# Designing a minibinder against a bacterial acetyltransferase

Our target is the bacterial [ribosomal protein bS18]-alanine N-acetyltransferase.

Target sequence: MTENDLGIITHLEQLLFEDPWQRKSFEFELNRNRYSICLVLEDKGRIIGYAIVWKIYEEFHIANFAIHPDFQGQKLGTYFLEQLLQYAGNARYALLEVRESNLPARHLYKKFGFKTIMKRHYYYRNGETALVMQKIFEKKKTGT

Starting binder sequence: SFLERLRRRIRNAGEEIRRALRYFYRNYLRLLARYPDVEASVEEVGGKLIMTIIWDGRREIFEVDLN

The structures you will hear about are computed, and the effect of each substitution is inferred from a predicted interface rather than measured.

## A binder loop and the surface around target M118

Let's begin with D37→N on the binder, which is predicted to stabilize the complex. This position lies in a loop, and neither aspartate nor asparagine keeps up any contact with the target. We have removed a negative charge with little change in shape, but the contacts don't explain the gain. The N37 variant becomes the current lead.

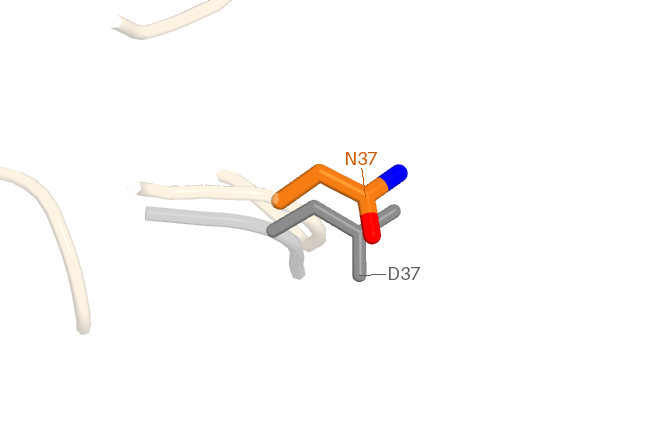
The binder's D37→N, with the old side chain in gray and the new one in orange; target residues are blue in close-ups, but none is near enough to appear here. Only one of the repeated predictions is pictured each time, with dashes for its possible hydrogen bonds; the text follows the consensus of the predictions, so the two can differ.

Now take V64→R, in the binder's third strand. Computed binding goes down sharply. Valine rests against the target's M118, one nonpolar side chain on another, whereas the arginine variant cannot be placed reliably on the target. A long, charged side chain is probably a poor match for this greasy spot, and we keep the valine.

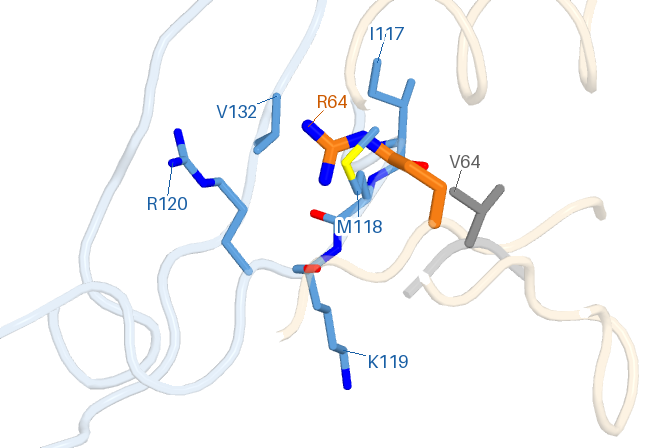
V64→R, laid onto the earlier design's pose, with target residues I117, M118, K119, R120 and V132.

In the binder's second helix we try A20→I, and the result is a better predicted binder. Alanine only grazes the target's M118, while isoleucine settles against it. The likely explanation is that the larger hydrophobic side chain fills space the methyl group leaves open, burying more of the methionine. I20 joins N37 in the current lead.

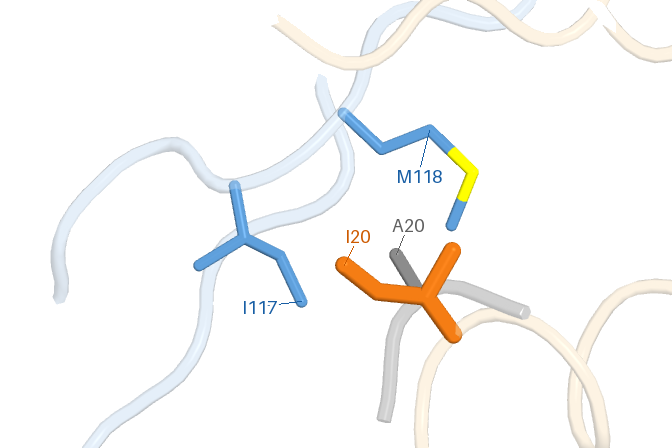
A20→I beside target residues I117 and M118.

## The outskirts of the interface

Just along that helix, L21→E + R22→L is computed to be strongly unfavorable. Neither original residue holds on to the target in the current lead, although R22 forms a salt bridge with the target's E58 in the starting design. The variant has no dependable binding arrangement for us to inspect. Reversing the order of nonpolar and charged residues might disturb the binder's own fold, but we cannot separate the substitutions, and both are dropped.

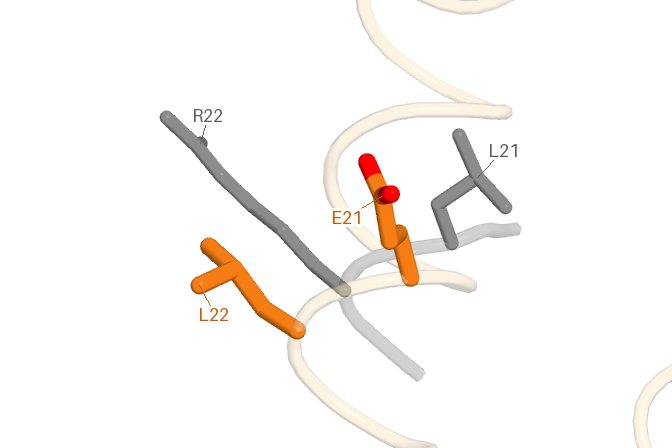
L21→E + R22→L, laid onto the earlier design's pose, with no target residue close enough to draw.

What about I54→R, in the binder's second strand? Computed binding stays about level. Chemically this is a big step, from a branched hydrocarbon to a positive charge, yet neither side chain has a lasting partner on the target, which may be why it is tolerated. The current lead retains I54.

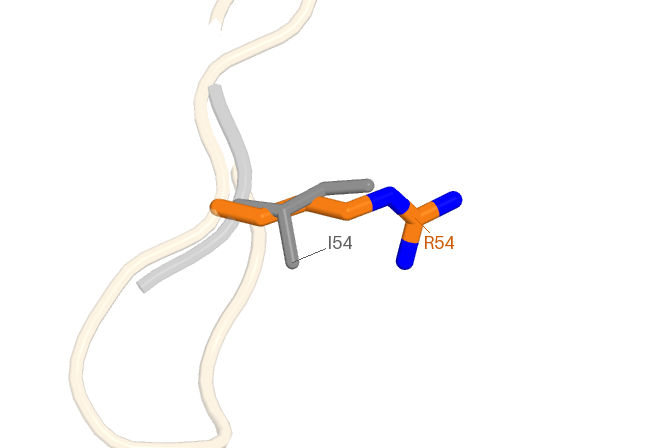
I54→R, with no target residue within drawing range.

Back on the second helix, R34→Q leaves the predicted stability of the complex essentially unchanged. Neither arginine nor glutamine engages the target consistently here. Elsewhere, the binder's R30 comes near the target's R120, bringing positive charges together at no evident net cost. We stay with R34.

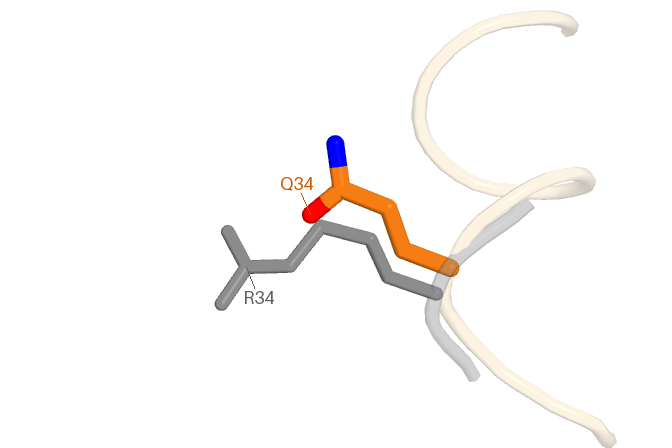
R34→Q, with no target residue near enough to be shown.

## Around the target's R92, Y93 and R120

Our next trial, E15→D + E60→D, is computed to be roughly neutral. Each substitution keeps the negative charge and shortens the side chain by a carbon. On the binder's second helix, position 15 loses its salt bridge to the target's R92. On the third strand, position 60 keeps its salt bridge to the target's R120 but stops leaning on Y123.

The neighbors adjust too. Binder R19 moves away from target R92 and hydrogen bonds to target Q134, while binder R59 comes to lie against target Y122. These gains and losses may offset each other, and the pair is not carried forward.

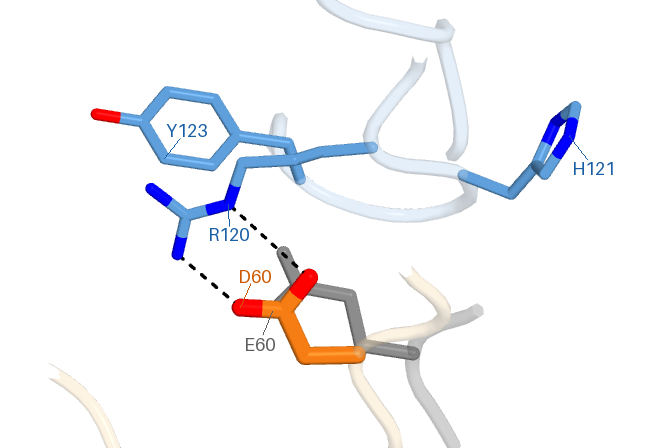
E60→D with target residues R120, H121 and Y123.

With R19→K + F62→Y, we get a poorer predicted binder. In the helix, lysine preserves arginine's contact with the target's Y93 and avoids the nearby positive charge of target R92. In the third strand, tyrosine lies against the target's M118 and R120 as phenylalanine does, and adds a hydrogen bond to R120. Meanwhile, the binder's N27 loses its own hydrogen bond to that arginine. The new hydroxyl may simply displace an existing partner, though either substitution could be responsible. We take neither.

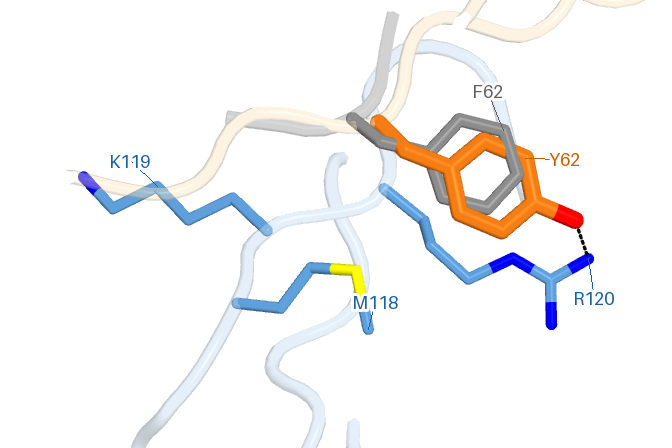
F62→Y with target residues M118, K119 and R120.

On its own, R19→H is predicted to destabilize the complex. Histidine still touches the target's Y93, gains a hydrogen bond to its Q134, and removes the close approach of like charges at its R92. All of that sounds helpful, so the contacts don't account for the result. Perhaps arginine's long reach and flat end suit Y93 better, an idea that would also fit the lysine trial. R19 stays.

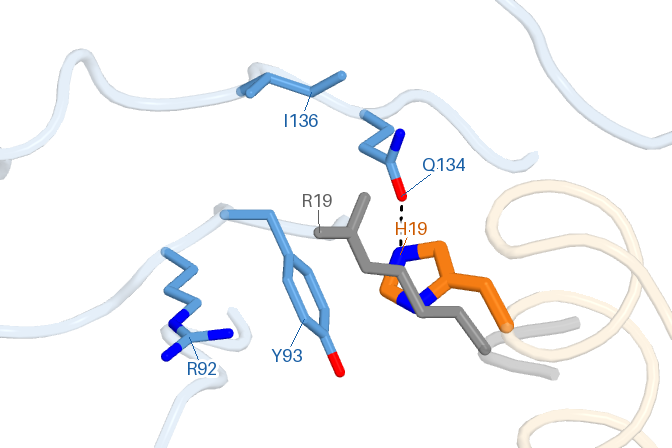
R19→H among target residues R92, Y93, Q134 and I136.

When we make E15→D by itself, computed binding hardly moves. The salt bridge to target R92 disappears again, and again binder R19 leaves the vicinity of R92 and hydrogen bonds to target Q134. So that salt bridge appears dispensable, or at least easy to compensate for. Comparing this with the earlier paired trial also suggests that aspartate is acceptable at binder position 60. The current lead keeps E15.

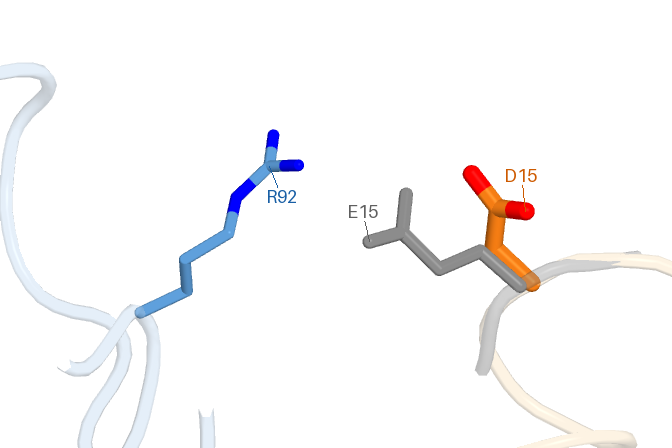
E15→D and the target's R92.

At the same positions, E15→L + E60→Y is predicted to destabilize the complex severely. Both acids are gone, and with them the means to form salt bridges to the target's R92 and R120. The prediction no longer settles on a trustworthy placement for the binder. Since the R92 bridge seems expendable, suspicion falls on position 60, but leucine at 15 is never tested alone and could contribute. Both glutamates remain.

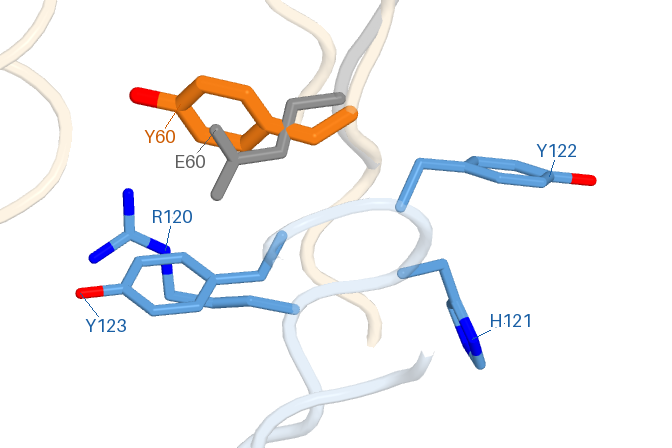
E60→Y, laid onto the earlier design's pose, with target residues R120, H121, Y122 and Y123.

## The strand pairing and the face of the target's sheet

Within the binder's third strand, R59→Y + E63→F makes a much poorer predicted binder. R59 only brushes the target's H121 and Y122, and tyrosine makes fuller contact with Y122. At position 63, the backbone hydrogen bond to target K119 survives, but phenylalanine cannot reproduce glutamate's hydrogen bond to target H121. Losing that polar contact is a plausible cause, although this trial doesn't isolate it. We leave both substitutions behind.

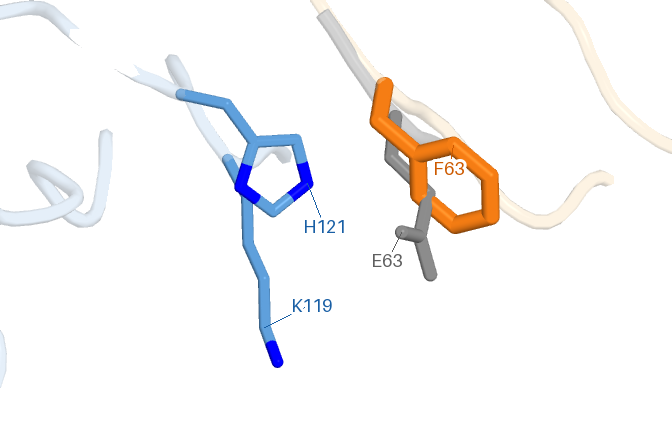
E63→F with target residues K119 and H121.

Now consider Y23→A in the second helix: computed binding falls steeply. Think about what this tyrosine does. Its ring nestles among the target's L95, M118, R120 and V132, and it hydrogen bonds to the target's E97 and R120. Tyrosine suits such a mixed site because it offers a broad nonpolar surface with a polar tip. Alanine offers neither, which probably explains why the variant finds no convincing position on the target. We hold on to Y23.

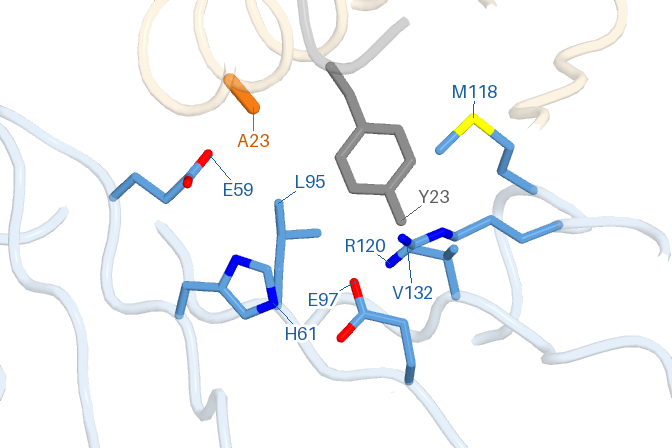
Y23→A with target residues E59, H61, L95, E97, M118, R120 and V132.

## The periphery and the surroundings of target R120

The pair Y25→E + I53→L is computed to be favorable. Position 25 is in the binder's second helix and position 53 in its second strand, and neither has a persistent target contact before or after. The visible difference is that binder R19 no longer sits close to the positive charge of target R92. Other variants relieve that repulsion without benefit, however, so it is hardly a full explanation. The effect may run through the binder's own packing or charge, and we can't credit either substitution alone. Both enter the current lead.

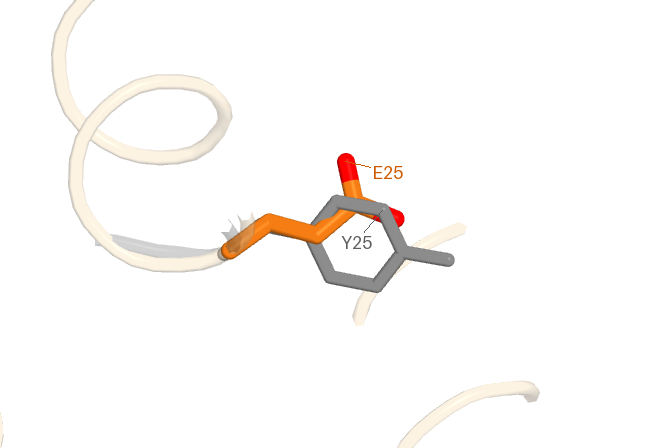
Y25→E, with no target residue close enough to appear.

Further along the helix, R30→W gives about as good a predicted binder as the current lead. Arginine has no sustained contact with the target here, and tryptophan, for all its size, establishes none. A large aromatic ring presumably needs a surface to cover before it can help. R30 is retained.

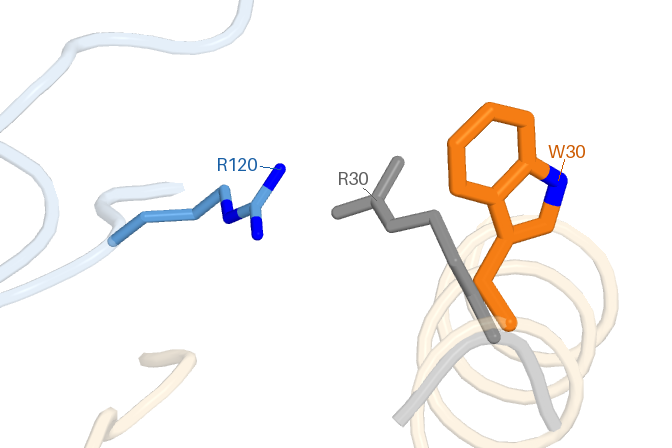
R30→W and the target's R120.

In the third strand, F62→Q is computed to be highly unfavorable. Glutamine still lies against the target's M118 and R120. Elsewhere, binder Y23 gains packing against target E97, and binder N27 loses its hydrogen bond to target R120. Notice that having the same neighbors need not mean fitting equally well: a flexible, polar amide probably covers methionine less effectively than a phenyl ring. The variant containing Y62 also loses the N27 bond, so polar groups here may upset the arrangement around R120. We keep F62.

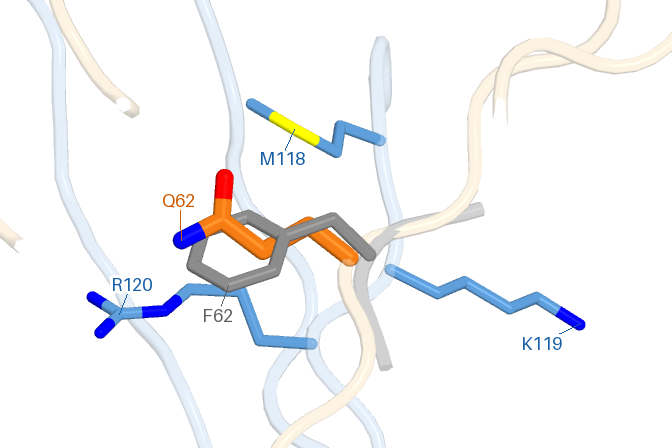
F62→Q with target residues M118, K119 and R120.

## The interface as a whole

Our best design carries A20→I + Y25→E + D37→N + I53→L. It is a far better predicted binder than the starting design, and its interface is modelled with confidence.

Final binder sequence: SFLERLRRRIRNAGEEIRRILRYFERNYLRLLARYPNVEASVEEVGGKLIMTLIWDGRREIFEVDLN

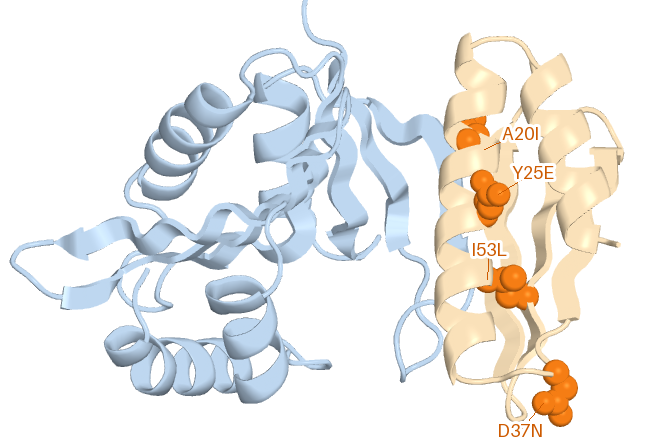
The whole final complex, with the target in pale blue, the binder in pale orange and the side chains that differ from the start as orange spheres.

So what does this target want from a binder? The predictions favor hydrophobic cover for its M118, supplied by the binder's I20, F62 and V64. They also favor tyrosine at binder position 23, which joins that cluster while hydrogen bonding to the target's E97 and R120. Alongside, the binder's third strand pairs with the target's backbone, binder I61 with target H121 and binder E63 with target K119.

Around this core, the predictions favor polar partners: an acid at binder position 60 for target R120, and probably glutamate at 63 for target H121, though both lessons come from paired substitutions. Arginine is the preferred residue of those tried at binder position 19, against target Y93. Binder N27 hydrogen bonds to target R120 and binder R26 forms a salt bridge with target E59, but neither is tested directly.

What the predictions discourage is shrinking the binder's Y23, putting polar or charged side chains at 62 or 64, and, less certainly, trading the third strand's acids for aromatic rings. They favor a binder that keeps M118 in nonpolar company and R120 supplied with polar partners.